The target is a toxin from the Terrabacteria group, possibly a single domain of it: MPFGDVVVDPRVSKRHPDVSEHSVHVAWSNVVRFMPREGTDPLRYVAVGYDERGRLLEMVAVLDESDRWHVFHAMKATPKVLHELMLL

The starting binder is a nanobody, numbered sequentially along its chain: QLQLVESGGGLVQPGGSLRLSCEASGFIFRLLEEAWYRQAPGKQRELVAFIIDDGDTNYADSVKGRFTISRDNAKNTVYLQMNSLRPEDTAIYYCAKAYRDSGGRPGLYWGKGTPVTVSS

The predicted pose of the binder on its target:
Amino acid sequence: MPFGDVVVDPRVSKRHPDVSEHSVHVAWSNVVRFMPREGTDPLRYVAVGYDERGRLLEMVAVLDESDRWHVFHAMKATPKVLHELMLL
Amino acid sequence: QLQLVESGGGLVQPGGSLRLSCEASGFIFRLLEEAWYRQAPGKQRELVAFIIDDGDTNYADSVKGRFTISRDNAKNTVYLQMNSLRPEDTAIYYCAKAYRDSGGRPGLYWGKGTPVTVSS
């Protein structure tokens, strides 16, 4: 079942202090594109969505054993990821 | 609640053609994109083709010019036309559809897969 809760890895705010766990939760609830990333194991999923400040965030997640989205990367969306998701 | 049913797989000789279908049933709040993936024995699942909500498409390099993804919104069905098939196209082919639920959260649904075997 693909619709599940999200768990935000603490490394996100450590690496990107301007991106809080709240920002990720909001962006995950406002996703505009969501695709699996080819060739990854475990399969990684890339998404972009708008956070509470109107920023477009790129996010990378894996589906954990409890069918929750474990988001381990999030930052202001980059041109590379936007191109990967066919938004540029 | 949403169910995806793939069909159209089978055994075909090299150079042949197959058309895969993936019909969705159940409620869809908002479609994001639809895709075909494949997985050969002992290999990772790989993207074959996808079509986004505005109709733009993309293909893996290995299938460009031979495969075509298309959609019939009236039938809630996505297709993969596979031409000039080669033995290396042998795999289980999976349909995937990404949707947003009413809370705006994304999800990805997978079909059960349809096997394709290309061999003499």
């Amino acid at each position: 079942m693909p619709f599940g809760d999200v768990v935000v890895d603490p490394r996100v705010s450590k690496r990107h202090p301007d991106v809080s766990e709240h920002s990720v939760h909001v962006a995950w609830s406002n996703v505009v594109r969501f695709m699996p990333r080819e060739g990854t194991d475990p399969l990684r999923y890339v998404a972009v969505g708008y956070d509470e400040r109107g920023r477009l965030l790129e996010m990378v997640a894996v589906l954990d054993e409890s069918d929750r989205w474990h988001v381990f990367h999030a930052m202001k969306a980059t041109p590379k990821v936007l191109h990967e998701l066919m938004l540029l | 609640q949403l169910q995806l049913v793939e069909s159209g797989g089978g055994l075909v000789q090299p150079g042949g053609s197959l058309r895969l279908s993936c019909e969705a049933s159940g409620f869809i709040f908002r479609l994001l994109e639809e895709a075909w993936y494949r997985q050969a024995p002992g290999k990772q699942r790989e993207l074959v083709a996808f079509i986004i909500d505005d109709g733009d498409t993309n293909y893996a390099d290995s299938v460009k010019g031979r495969f075509t993804i298309s959609r019939d919104n009236a039938k809630n069905t996505v297709y993969l036309q596979m031409n000039s098939l080669r033995p290396e196209d042998t795999a289980i082919y999976y349909c995937a559809k990404a949707y947003r639920d009413s809370g705006g959260r994304p999800g990805l649904y997978w079909g059960k897969g349809t096997p394709v075997t290309v061999s003499s």

Every structure and outcome here reflects how a prediction model sees the interface, and none is a laboratory measurement.

## Candidate 1

We begin in the binder's CDR3, with R to M at position 100, G to L at position 103 and L to G at position 108. The combination is computed to be strongly unfavorable.

In the starting design, binder R100 hydrogen-bonds to the backbone of target V31, G103 grazes target S29, and L108 rests against target F34, P36 and Y45. Methionine cannot donate that bond, and glycine has no side chain to pack. Either loss might explain why no reliable pose emerges.

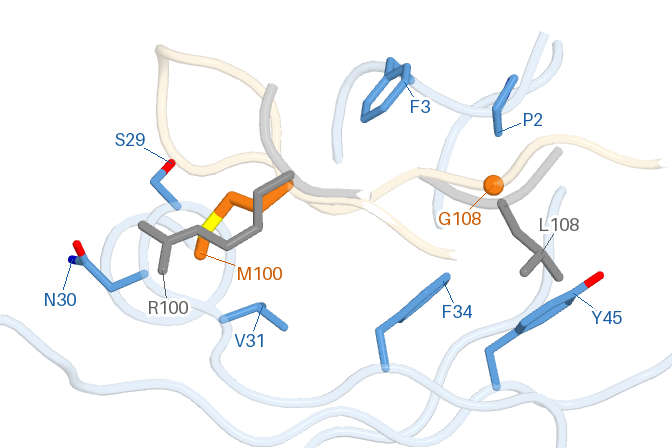
R to M at position 100 and L to G at position 108, overlaid on the earlier pose near target V31, F34 and Y45, with old side chains gray, new ones orange and target residues blue. Here and below, any dashes link polar atoms that lie close in one sampled model; the description keeps to bonds found in a majority of the models.

## Candidate 2

Next come G to Y at position 107 and L to K at position 108. Against the starting design, this pair is also computed to be strongly unfavorable.

Binder G107 only brushes target F3 and F34, so tyrosine may lack room, while lysine brings a charge to the largely nonpolar patch under binder L108. The candidate cannot be placed with confidence, and we keep the start.

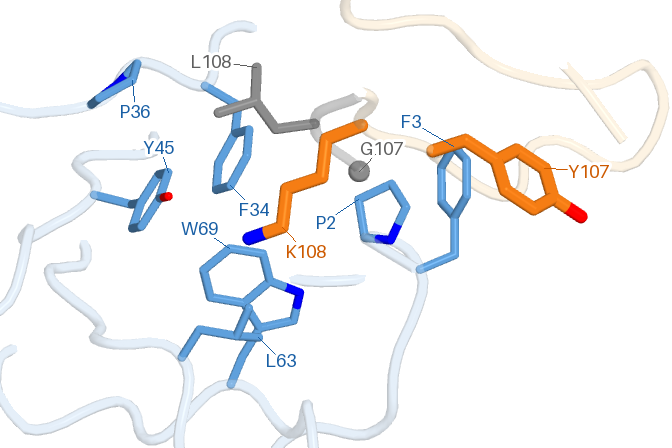
G to Y at position 107 and L to K at position 108, overlaid near target F3, F34 and Y45.

## Candidate 3

Now take G to S at position 103 with G to D at position 107. These are computed to be strongly favorable, giving a new best design so far.

Binder position 103 gives up its faint contact with target S29, and D107 merely skims target F34 and W69, which explains little. Elsewhere, binder R45 gains a salt bridge to target E38 and R100 settles against target V31, while L47 leaves target E38 and Y109 leaves target F3. Perhaps replacing flexible glycines steadies the loop.

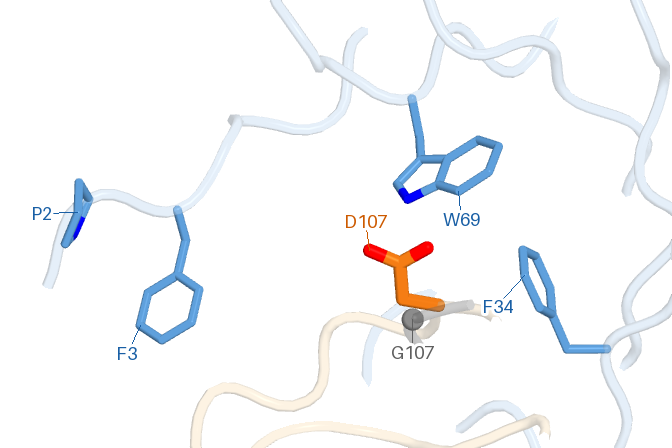
G to D at position 107, beside target F34 and W69.

## Candidate 4

On that background, R to F at position 105 and P to Y at position 106 are computed to be very unfavorable.

In the best design so far, binder R105 hydrogen-bonds to the backbone of target G4 and D67 and leans on target W69. Binder P106 nestles against target W28, V31 and F34, with its backbone hydrogen-bonded to target W69. The candidate has no dependable pose; aromatic rings may not fit this arrangement.

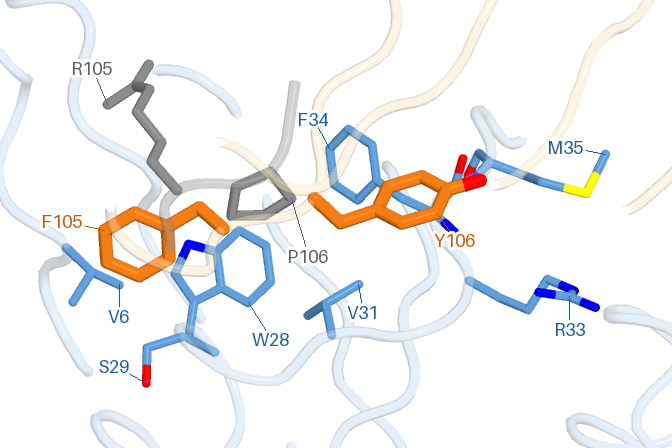
R to F at position 105 and P to Y at position 106, overlaid near target W28, V31 and F34.

## Candidate 5

Here we have I to S at position 52 and G to F at position 104. The effect is computed to be strongly unfavorable.

Binder I52 lies against target R33, which a short serine may not reach. Binder G104 sits lightly by target W28 and S29, where phenylalanine could crowd the loop. Without a trustworthy pose, both explanations remain guesses.

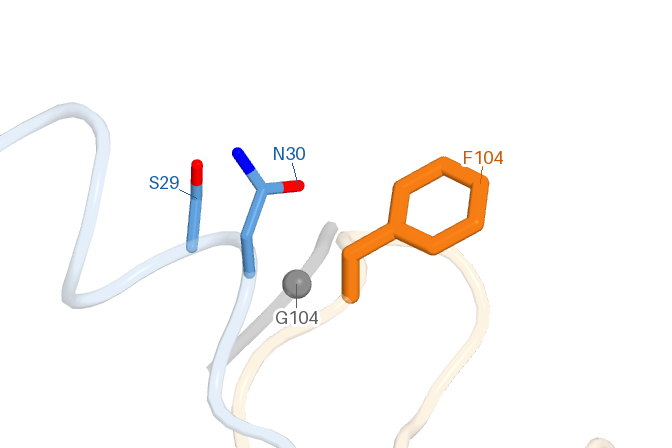
G to F at position 104, overlaid near target S29 and N30.

## Candidate 6

R to S at position 30, paired with D to K at position 107, is computed to be favorable. We carry both forward.

Binder position 30 has no stable target contact before or after. Binder K107, however, forms a salt bridge with target D5, where aspartate only skimmed target F34 and W69. That charge pairing plausibly helps, but the pose also shifts. Binder L32 moves from target V32 to F34, E33 trades a hydrogen bond to target F34's backbone for packing on that residue, and Y37 moves from target E38 to L43.

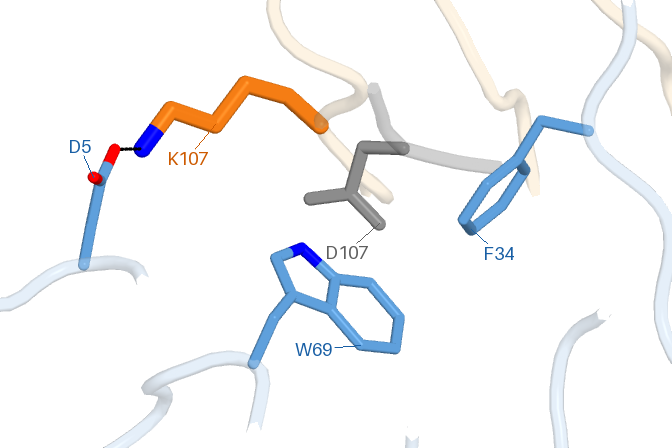
D to K at position 107, with target D5, F34 and W69.

## Candidate 7

What about E to G at position 33 and R to S at position 105? They are computed to be unfavorable.

Glycine loses binder E33's packing on target F34. Serine keeps only glancing contact where binder R105 has a salt bridge to target D5 and lies along target W28 and S29. Binder D56 also replaces F50 against target M86. The smaller residues seem to cover too little surface.

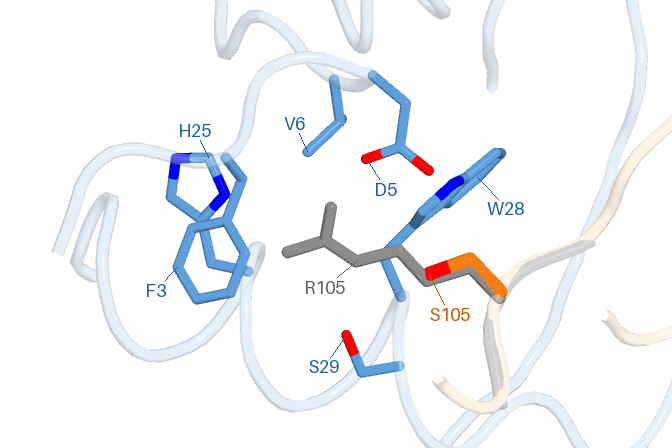
R to S at position 105, near target D5, W28 and S29.

## Candidate 8

This candidate combines T to F at position 57 with S to H at position 103, and is computed to be unfavorable by a wide margin.

Binder position 57 loses its light touch on target M86, and position 103 grazes target D5 instead of S29. The nanobody adopts a different pose, and these marginal contacts alone do not explain so large a drop.

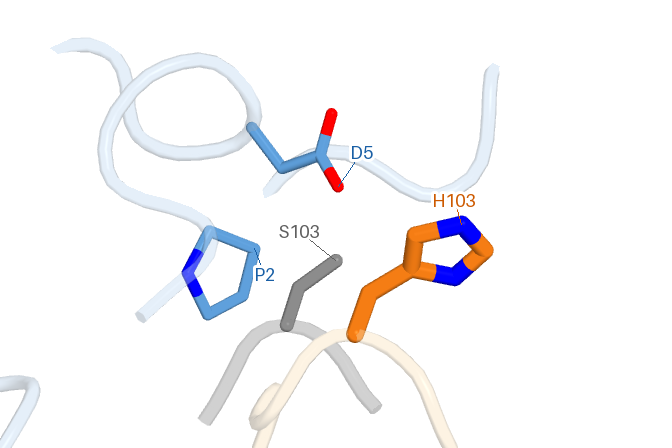
S to H at position 103 near target P2 and D5, with the old binder laid onto the new pose.

## Candidate 9

Consider R to Y at position 100 and R to Y at position 105. Together they are computed to be strongly unfavorable.

Binder R100 now hydrogen-bonds to the backbone of target V31 and V32, while R105 pairs with target D5. Tyrosine has neither arginine's charge nor its several hydrogen-bond donors, which may be why the pose becomes uncertain.

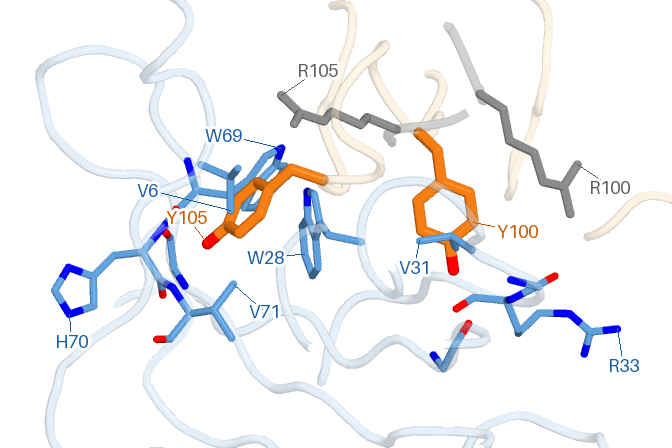
R to Y at positions 100 and 105, overlaid near target W28, V31 and V32.

## Candidate 10

The substitutions are L to W at position 32, F to I at position 50 and P to W at position 106. This set is computed to be highly unfavorable.

All replace packing residues: binder L32 meets target F34, F50 covers target M35, P36 and M86, and P106 fits against target W28, V31 and F34. No convincing pose remains. The replacements are still hydrophobic, suggesting that shape matters too.

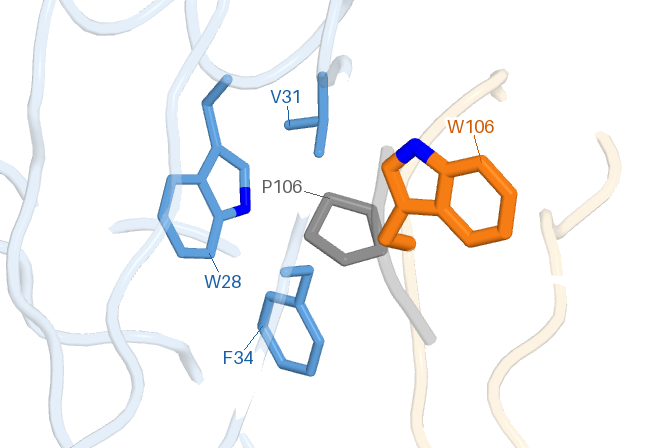
P to W at position 106, overlaid near target W28, V31 and F34.

## Candidate 11

With P to V at position 106 and L to W at position 108, the result is again computed to be strongly unfavorable.

Valine is near proline's size but lacks the ring that may hold the loop against target W28, V31 and F34. Tryptophan may overfill the space where binder L108 meets target Y45 and W69. The placement is unreliable, and we cannot separate these effects.

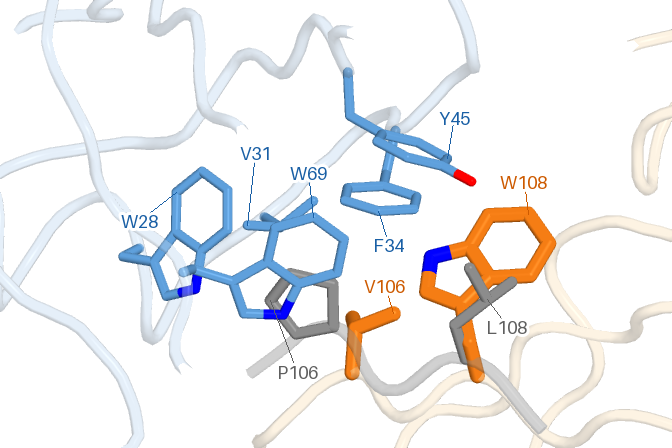
P to V at position 106 and L to W at position 108, overlaid near target W28, Y45 and W69.

## Candidate 12

F to H at position 50, together with G to Q at position 104, is computed to be very unfavorable.

Histidine offers a more polar ring to target M35, P36 and M86, the nonpolar partners of binder F50. Glutamine adds bulk where binder G104 skirts target W28 through V31. Either could account for the lack of a settled pose.

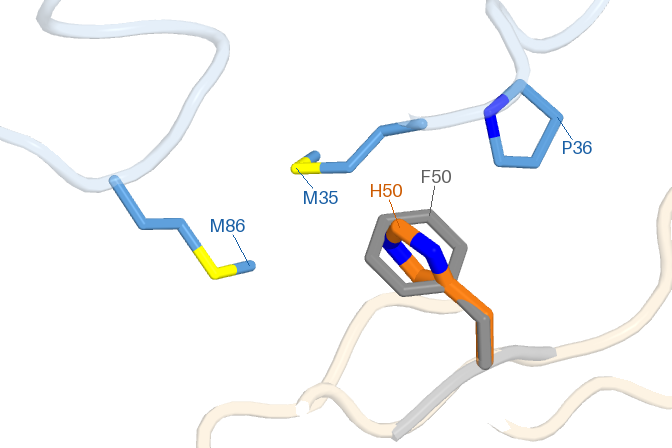
F to H at position 50, overlaid near target M35, P36 and M86.

## Candidate 13

We turn to Y to R at position 59 and L to Y at position 108, a pair computed to be strongly unfavorable.

Binder position 59 loses a faint contact with target E38. Tyrosine at 108 keeps target Y45 but exchanges target W69 for F34 and P36. As the pose shifts, binder E33 leaves target F34 for a salt bridge with target R33, Y37 leaves target L43 and Y45 for E38, and Q44 hydrogen-bonds to target E38's backbone. Apparently the new contacts do not repay the lost ones.

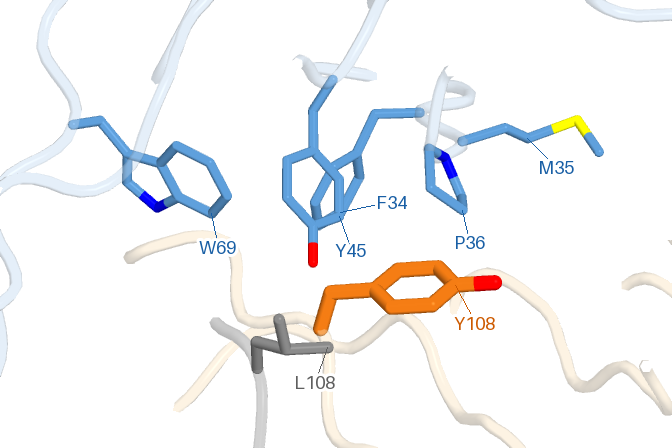
L to Y at position 108, with target F34, P36, Y45 and W69.

## Candidate 14

Next are E to F at position 33, I to L at position 52 and N to K at position 58. They are computed to be favorable, and all join the best design so far.

Where binder E33 packs only against target F34, phenylalanine spans target F34, M35, P36 and Y45. A ring probably suits this nonpolar patch better than a carboxylate, though no candidate isolates it. Binder position 52 keeps target M35 and swaps target M86 for R33, while position 58 stays on target M86.

Binder D54 also gains a salt bridge to target R33, and binder D56 and W110 reach target M86 and L43, respectively. Binder Y37 loses its hydrogen bond to target Y45, and target E38 parts from binder A60 and the like-charged D61.

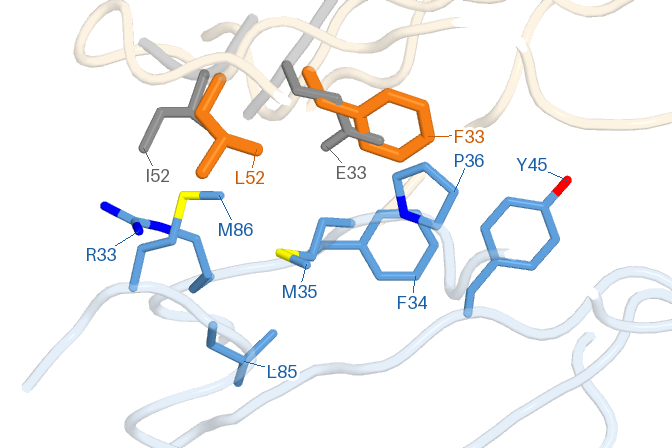
E to F at position 33 and I to L at position 52, with target R33, F34, M35, P36 and Y45.

## Candidate 15

Now try Y to F at position 59, R to E at position 100 and R to K at position 105. The combination is computed to be unfavorable.

Binder position 59 still just brushes target E38. Glutamate, a hydrogen-bond acceptor, loses binder R100's bonds to the backbone of target V31 and V32. Lysine stays on target W28 and S29 but lets go of target F3. Either loss could contribute.

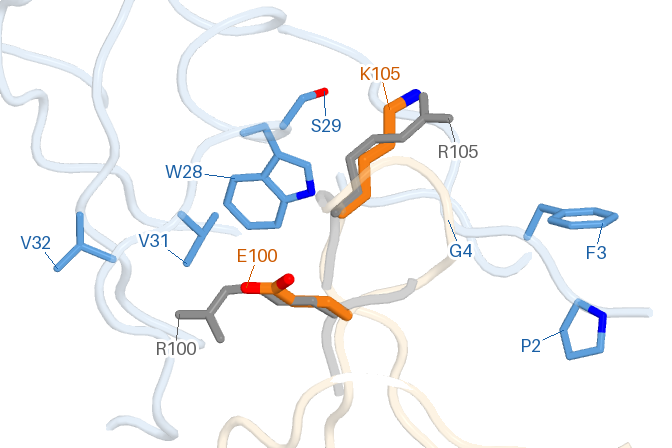
R to E at position 100 and R to K at position 105, near target F3, W28, V31 and V32.

## Candidate 16

R to L at position 105 and L to W at position 108 are computed to be strongly unfavorable.

Leucine may be too short to follow binder R105 across target F3, W28 and S29. Tryptophan at 108 again coincides with an unresolved pose, consistent with limited room beside target Y45 and W69.

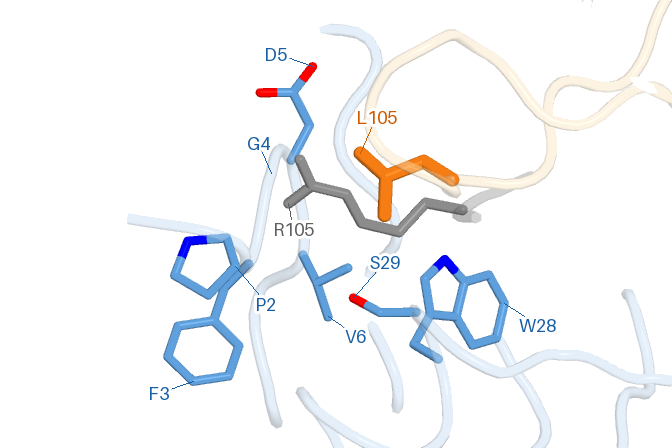
R to L at position 105, overlaid near target F3, W28 and S29.

## Candidate 17

Here R to V at position 105 accompanies P to F at position 106. The change is computed to be highly unfavorable.

Valine lacks arginine's reach along target F3, W28 and S29, and phenylalanine may be too large for proline's place against target W28, V31 and F34. No credible pose results.

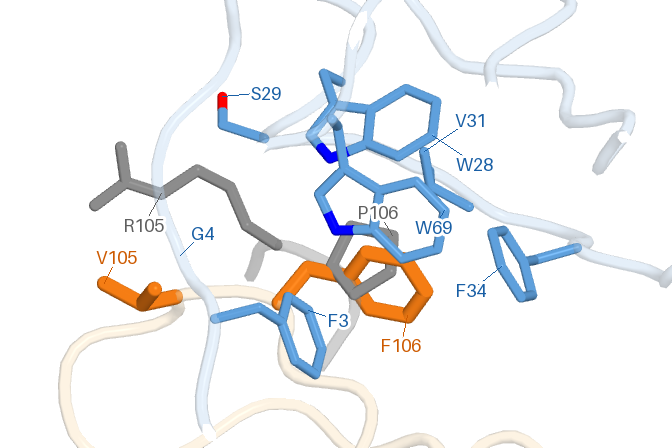
R to V at position 105 and P to F at position 106, overlaid near target W28, V31 and F34.

## What the target wants

The best design overall is candidate 14, computed to be strongly favorable relative to the start, with a confidently predicted interface: QLQLVESGGGLVQPGGSLRLSCEASGFIFSLLFEAWYRQAPGKQRELVAFILDDGDTKYADSVKGRFTISRDNAKNTVYLQMNSLRPEDTAIYYCAKAYRDSSGRPKLYWGKGTPVTVSS

It differs from the starting binder by carrying S30, F33, L52, K58, S103 and K107.

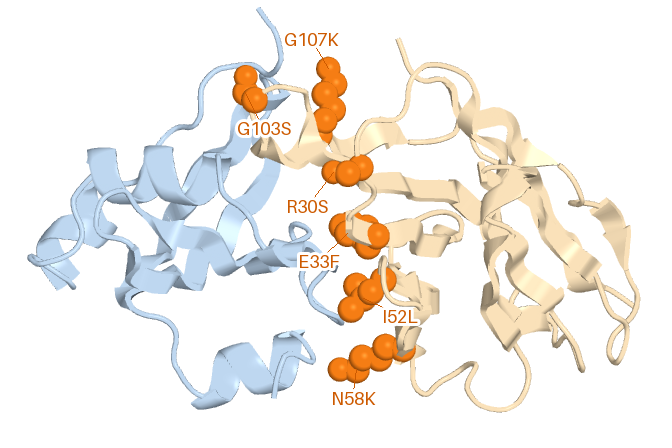
The whole final complex, with the target pale blue, the binder pale orange and side chains that differ from the start as orange spheres.

The predictions favor well-fitted hydrophobic cover over target F34, M35, P36, Y45 and M86, supplied by aromatic rings at binder positions 33 and 50 and leucines at 32, 52 and 108. Around that patch, binder D54 offers a negative charge to target R33, and framework Y37 and W110 rest on target L43.

In CDR3, they favor arginine at 100 for hydrogen bonds to the target backbone, a long arginine at 105, and a compact proline at 106 against target W28, V31 and F34. Binder position 107 appears in favorable candidates with either charge, so no single salt bridge explains its role.

They argue against aromatic bulk at binder positions 106 and 108, against removing or charging the side chain at 108, and against replacing G104, F50, R100 or R105. Because every candidate changes several residues at once, these preferences remain inferences about individual positions.